# Nanobody variants against a DUF6950 domain-containing protein

The target was a DUF6950 domain-containing protein from Sphingomonadaceae.

Target sequence: MDLAARRDATRRTVERFAGHPFVWGRYDCGKMVIAHLRLMGRRPVLGPGGSWKTMAGAHRFARRHGGSGSACLDGWMPGSRIIPAQAIIGDIVEMPGEEPFGAFGVCVGNGRVLAYHEDAEGAAIIQPAQYLGAWRV

Starting nanobody, numbered sequentially: QLQLVESGGGLVQAGGSLRLSCTASGSPFKMGWFRQGPGKEREFVASIIVSDGDTYYVDSVKGRFTISRDNAKNTLYLQMNSLKSEDTAVYYCAAYTLSDGRVSRHWGKGTRVTVSS

The predicted pose of the binder on its target:
Amino acid sequence: MDLAARRDATRRTVERFAGHPFVWGRYDCGKMVIAHLRLMGRRPVLGPGGSWKTMAGAHRFARRHGGSGSACLDGWMPGSRIIPAQAIIGDIVEMPGEEPFGAFGVCVGNGRVLAYHEDAEGAAIIQPAQYLGAWRV
Amino acid sequence: QLQLVESGGGLVQAGGSLRLSCTASGSPFKMGWFRQGPGKEREFVASIIVSDGDTYYVDSVKGRFTISRDNAKNTLYLQMNSLKSEDTAVYYCAAYTLSDGRVSRHWGKGTRVTVSS
Repeated sequence: MDLAARRDATRRTVERFAGHPFVWGRYDCGKMVIAHLRLMGRRPVLGPGGSWKTMAGAHRFARRHGGSGSACLDGWMPGSRIIPAQAIIGDIVEMPGEEPFGAFGVCVGNGRVLAYHEDAEGAAIIQPAQYLGAWRV
Repeated sequence: QLQLVESGGGLVQAGGSLRLSCTASGSPFKMGWFRQGPGKEREFVASIIVSDGDTYYVDSVKGRFTISRDNAKNTLYLQMNSLKSEDTAVYYCAAYTLSDGRVSRHWGKGTRVTVSS
């Protein structure tokens, strides 16, 4: 996928999720990542139980896919780990966050990330202070 | 400078219909409706993405409310059918802009909807 296509997919992710109030099963961190992967041309496998509509469902989903958000990403994109400093627009980064998923965001360029943050209503564009991992999408 | 002007509110009997309108200045990428009932916090109702027309509704209004937009007039609509007393609220138009890597949400002044039983 060329840079123009990466920018377009990322713009669509921002338009869909930025500022929309949090809703488990539709507008949450996991659903943002899944939607973005699909816009980038990936096909994350959800398994026989599908995805989730509640926080409890999200916990069950994570347990089916290795117990964490990073395990989900490793399963959906084997061999895609990169050093966070190498992340470009459209890539996924992990930041410190609460179980079971942790905190994940979509790189929007120039060190900025679209992510859920408790102090903001919905997903917001932030500049993270710390990264735990990254995936080339 | 983004300005939002709502209209179409009023008093209606339960089971009735109203259509709200909101005219926006500027070029938002997403628009929506929120509402605030008596003694309650402002809550999300529906949204529409300008570029592709994708919509989302809170569960309590699905099947009864329809959000739409006239791109030529930069006007947002909310068609409210099968109104219930719990739909009584001030309805606010919202518009979302992106500038300098920052998403901002802008509010209208609101239009009152009262559903009498």

All structures and binding outcomes described here were computed, not measured.

## S51T and L98N

With S51T and L98N, predicted affinity worsened, and the starting design remained the reference. Binder Ser51 had hydrogen-bonded to target Glu15, whereas Thr51 made no stable contact. Binder Leu98 had only grazed target Ile125, and Asn98 bonded to Glu15 instead. The new bond may not have compensated for the old one, although neither change was tested alone.

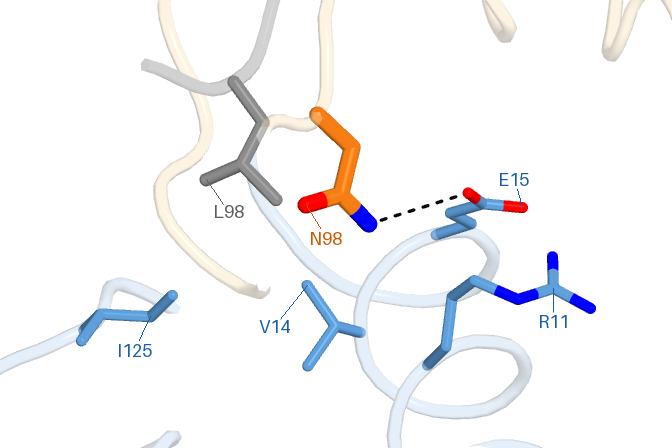
L98N, with the old side chain in gray, the new one in orange, and target Arg11, Val14, Glu15 and Ile125 in blue. These views use one predicted model apiece and draw its polar contacts as dashes; the text counts only contacts that most of the models share.

## D52Q

D52Q yielded a binder predicted to grip the target far less firmly than the reference. Binder Asp52 had lain just within reach of target Arg12 and Arg16, and the variant could not be placed reliably on the target. A negative charge near these arginines may have mattered despite the sparse direct contact.

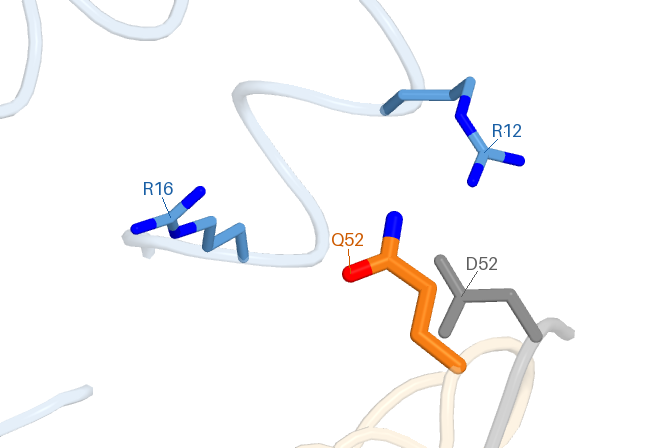
D52Q, with target Arg12 and Arg16.

## D100N

The D100N substitution was roughly neutral for predicted affinity and was not kept. Binder Asp100 had brushed target Arg112, and Asn100 hydrogen-bonded to that residue through its own backbone. Neither the extra bond nor the lost charge produced an evident net effect.

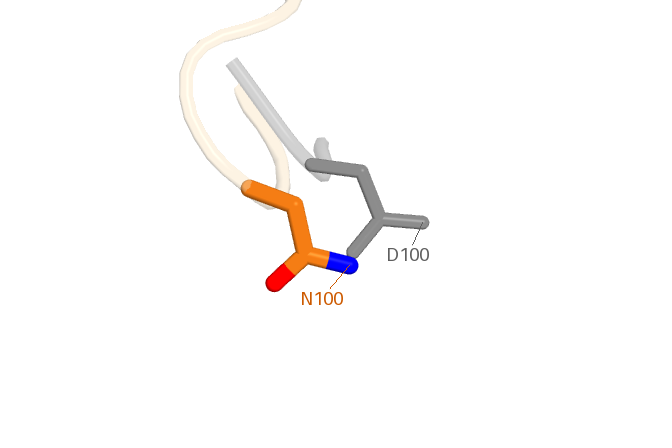
D100N, with no target residue close enough to be drawn.

## F29Y and S51G

Applied together, F29Y and S51G were predicted to be detrimental to binding. Binder Tyr29 preserved the packing of Phe29 against target Glu15 and added a hydrogen bond to the Ala18 backbone, while binder Leu98 gained contact with target Val14. However, Gly51 lacked the hydroxyl that could bond to Glu15, and binder Lys30 lost its bond to the target Arg16 backbone. These losses plausibly outweighed the gains.

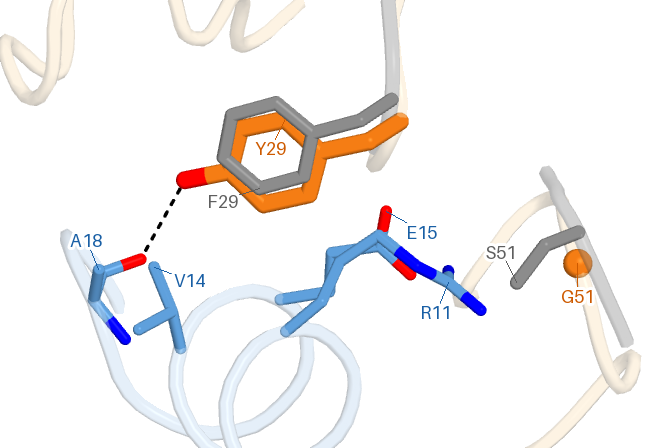
F29Y and S51G, with target Arg11, Val14, Glu15 and Ala18.

## Y56M

The computed verdict on Y56M was unfavorable. Binder Tyr56 had rested against target His20, Arg26 and Tyr27, and Met56 retained only the last two. Binder Lys62 also came near the like-charged target Arg26. A broad aromatic ring probably covered this loop better than a narrow, flexible chain.

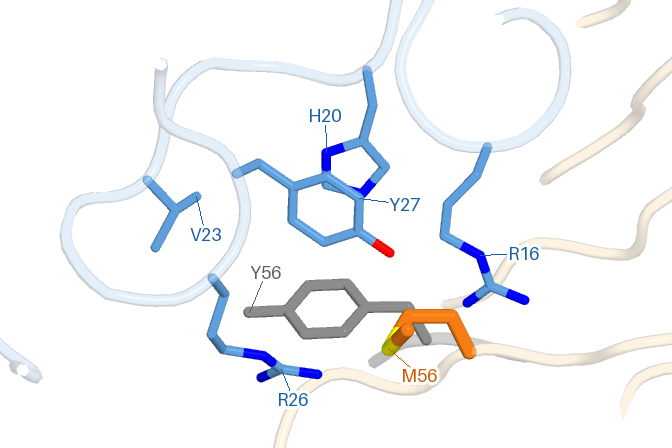
Y56M, with target Arg16, His20, Val23, Arg26 and Tyr27.

## S51D and R105S

S51D with R105S left predicted affinity diminished relative to the reference. Binder Asp51 put a negative charge beside target Glu15, where serine had formed a hydrogen bond, and Ser105 gave up the salt bridge from binder Arg105 to target Glu121. Either electrostatic penalty could have accounted for the decline.

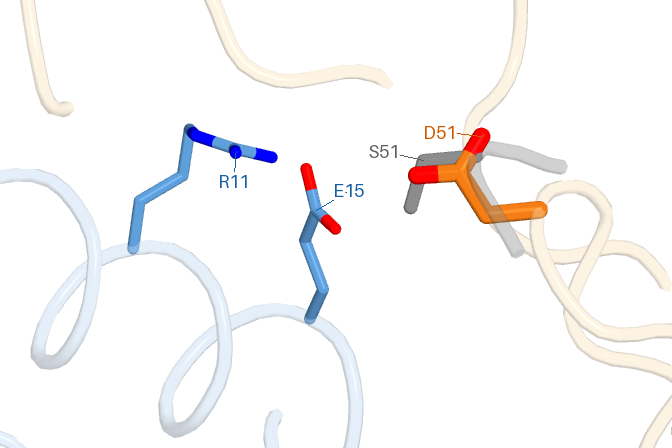
S51D, with target Arg11 and Glu15.

## K30R and G101L

With K30R and G101L, predicted affinity improved, and this variant became the reference. Like lysine, binder Arg30 hydrogen-bonded to the backbone of target Glu15, Arg16 and Ala18, but it also lay against His20. Its flat guanidinium group is suited to both roles. Binder Gly101 had scarcely reached target Arg112 and Ile125, whereas Leu101 packed against Val108 and Arg112. Added packing at either position may have supplied the gain.

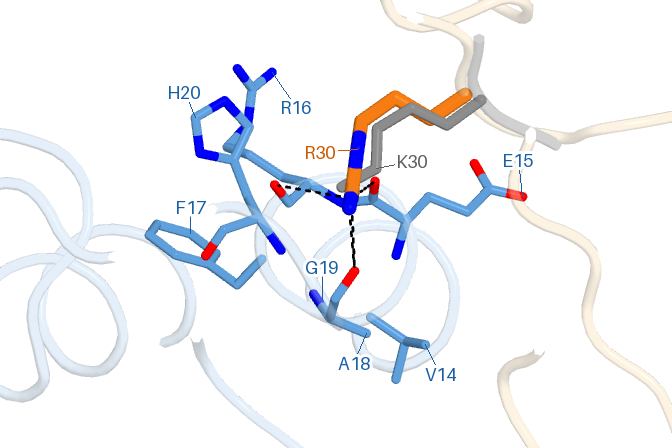
K30R, with the target segment from Val14 to His20.

## R30Y and S47F

R30Y and S47F yielded a binder expected to hold the target far less firmly. Binder Tyr30 still met target His20 but lost the backbone hydrogen bonds. Binder Phe47 exchanged the serine's bond to His20 for packing against target His20 and Pro21, and surrounding contacts were redistributed. Loss of the arginine's bonds was a likely cause, though the added bulk at position 47 could also have contributed.

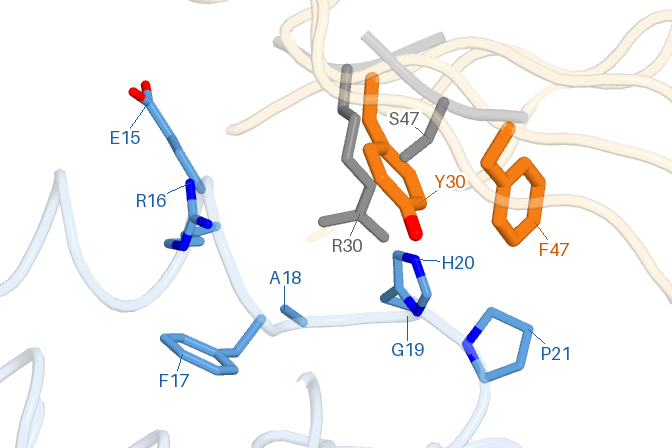
R30Y and S47F, with the target segment from Glu15 to Pro21.

## L98Y

The L98Y substitution enhanced predicted affinity and was carried forward. Binder Leu98 had only skimmed target Val14 and Ile125, whereas Tyr98 packed against both and against Arg11. The larger ring apparently spanned the target helix and the strand bearing Ile125.

Elsewhere, binder Asp54 and the Thr55 backbone gained hydrogen bonds to target Tyr27 and Arg26, respectively, and binder Leu101 reached target Asn110. Binder Phe34, Phe44 and Tyr56 each lost some contact with the target loop.

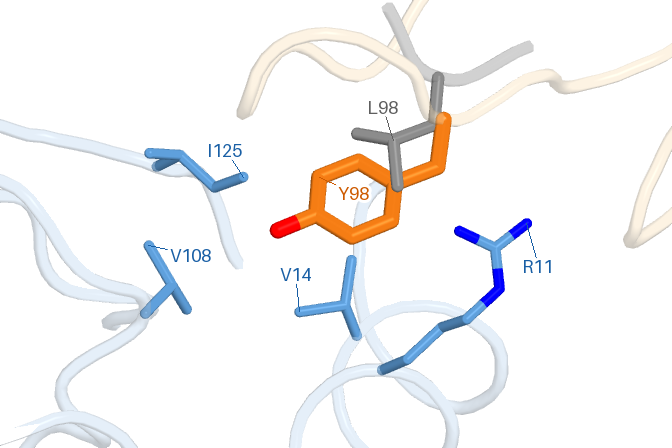
L98Y, with target Arg11, Val14, Val108 and Ile125.

## D100N and R102E

Applied to the new reference, D100N and R102E were predicted to be about neutral and were not retained. Binder Asn100 lost the aspartate's marginal contact with target Arg112, and binder residue 102 grazed target Ile125 with either side chain. Such limited involvement may explain why even a charge reversal was tolerated.

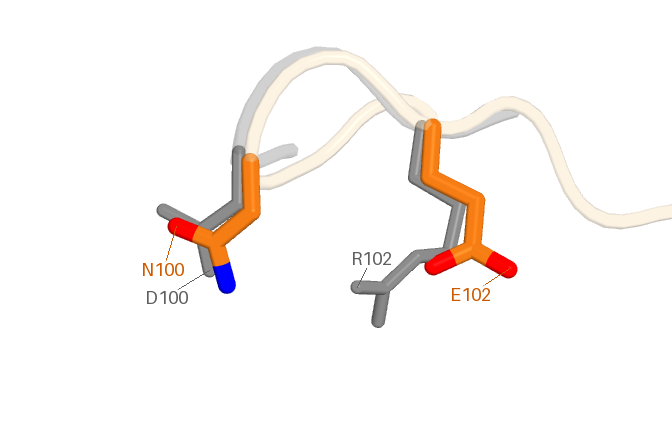
R102E and D100N, with no target residue near enough to be drawn.

## P28A

P28A was computed to be essentially inconsequential, and the reference stood. Neither proline nor alanine at this binder position made lasting contact with the target. A hydrogen bond from the binder Leu101 backbone to target Arg112 disappeared without apparent cost.

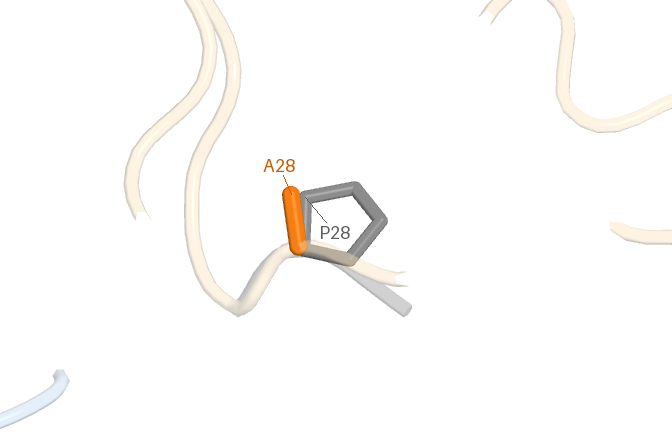
P28A, with no target residue within drawing range.

## R30E and D54F

R30E with D54F left predicted affinity greatly diminished, and no dependable binding geometry emerged. In the reference, binder Arg30 bonded to the backbone of target Glu15 and Ala18 and lay against His20. Binder Asp54 formed salt bridges with target Arg16 and Arg26 and a hydrogen bond with Tyr27. Glutamate cannot donate hydrogen bonds to carbonyls and phenylalanine cannot form salt bridges, so both polar anchors were probably removed.

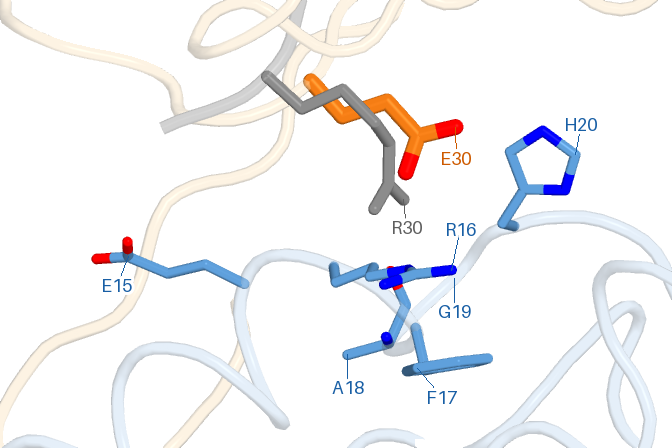
R30E, with the target segment from Glu15 to His20.

## F29K and D100Y

With F29K and D100Y, predicted affinity worsened sharply. Binder Lys29 lay against target Glu15 as phenylalanine had, and binder Tyr100 traded a faint contact with target Arg112 for a hydrogen bond to Asn110. These local contacts did not explain the decline. It may have reflected a wider shift: binder Tyr98 lost target Arg11 and Ile125, and binder Asp54 lost target Tyr27, although binder Phe34, Phe44 and Tyr56 regained their loop contacts.

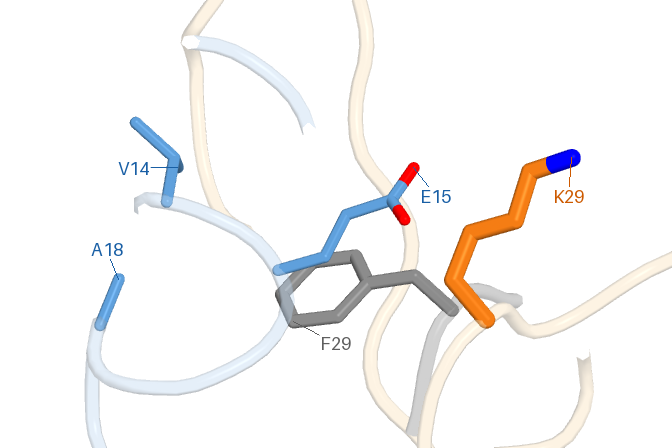
F29K, with target Val14, Glu15 and Ala18.

## Y98V and V103K

Y98V and V103K yielded a binder with a far weaker modelled grip. Binder Tyr98 had covered target Arg11, Val14 and Ile125, and binder Val103 had rested on target Ala18, but neither replacement engaged the target consistently. Binder Asp54 and Leu101 also lost contacts, while the same aromatic loop contacts returned. Valine was probably too short at position 98, and lysine may have been poorly suited to the small nonpolar site at Ala18.

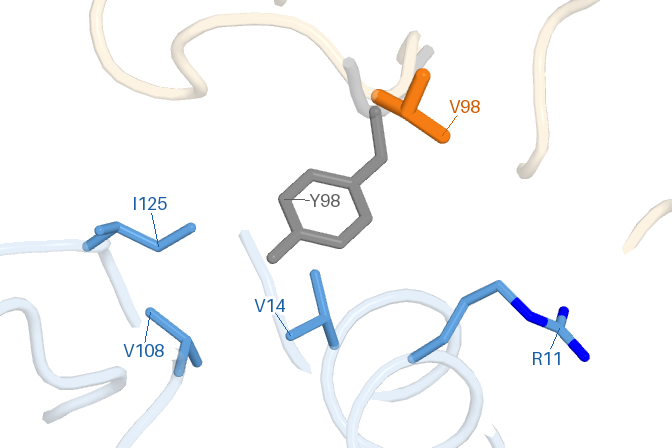
Y98V, with target Arg11, Val14, Val108 and Ile125.

## P28A and I49L

The P28A and I49L substitutions enhanced predicted affinity, and both were kept. Binder Ala28 still made no stable contact, and Leu49 packed against target Arg16 as isoleucine had. Binder Phe29, Arg30 and Val103 gained packing with target Ala18, Gly19 and Ile125, respectively, while binder Thr55 and Leu101 lost backbone hydrogen bonds. Because P28A alone had been neutral on the same reference, I49L was the likelier cause. Its different branching may have let neighboring residues settle closer to the target.

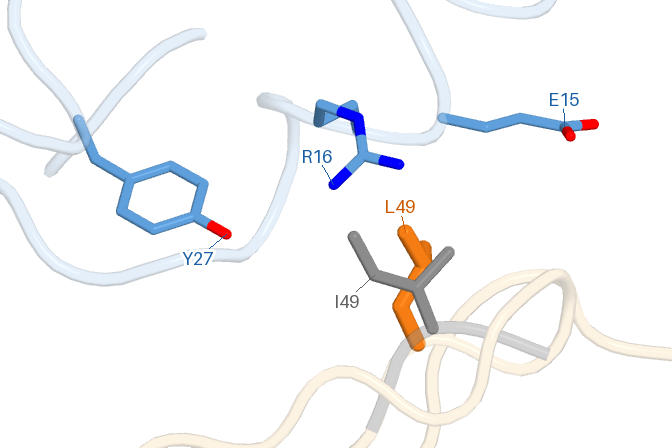
I49L, with target Glu15, Arg16 and Tyr27.

## P28A, K30R, I49L, L98Y and G101L combined

The best design carried these five changes. It was predicted to bind far better than the starting nanobody, with a confidently modelled interface.

Final sequence: QLQLVESGGGLVQAGGSLRLSCTASGSAFRMGWFRQGPGKEREFVASILVSDGDTYYVDSVKGRFTISRDNAKNTLYLQMNSLKSEDTAVYYCAAYTYSDLRVSRHWGKGTRVTVSS

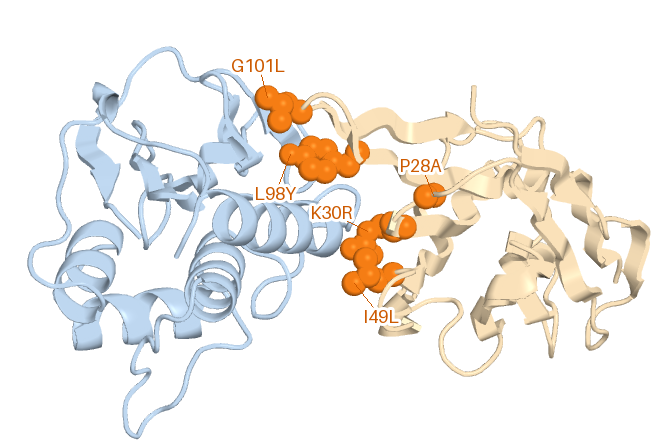
The final complex, with the target in pale blue, the binder in pale orange and the changed side chains as orange spheres.

The predictions favored a long hydrogen-bond donor at binder position 30, where arginine engaged the backbone of target Glu15, Arg16 and Ala18 at the end of a helix. They also favored broad packing nearby: a large aromatic at 98 across target Arg11, Val14 and Ile125, leucine at 101 against Gly109, Asn110 and Arg112, and leucine at 49 against Arg16. Aromatic binder residues Phe29, Phe44, Tyr56 and Tyr96, with the compact Val103, completed this surface. Acidic side chains suited the target's arginines, with binder Asp52 and Asp54 finally pairing with Arg16 and Arg26, respectively.

The predictions disfavored glutamine at binder position 52 and methionine at 56. On the less direct evidence of paired changes, they also argued against replacing Ser51 or Asp54, placing tyrosine or glutamate at 30, shrinking residue 98, or introducing lysine at 29 or 103.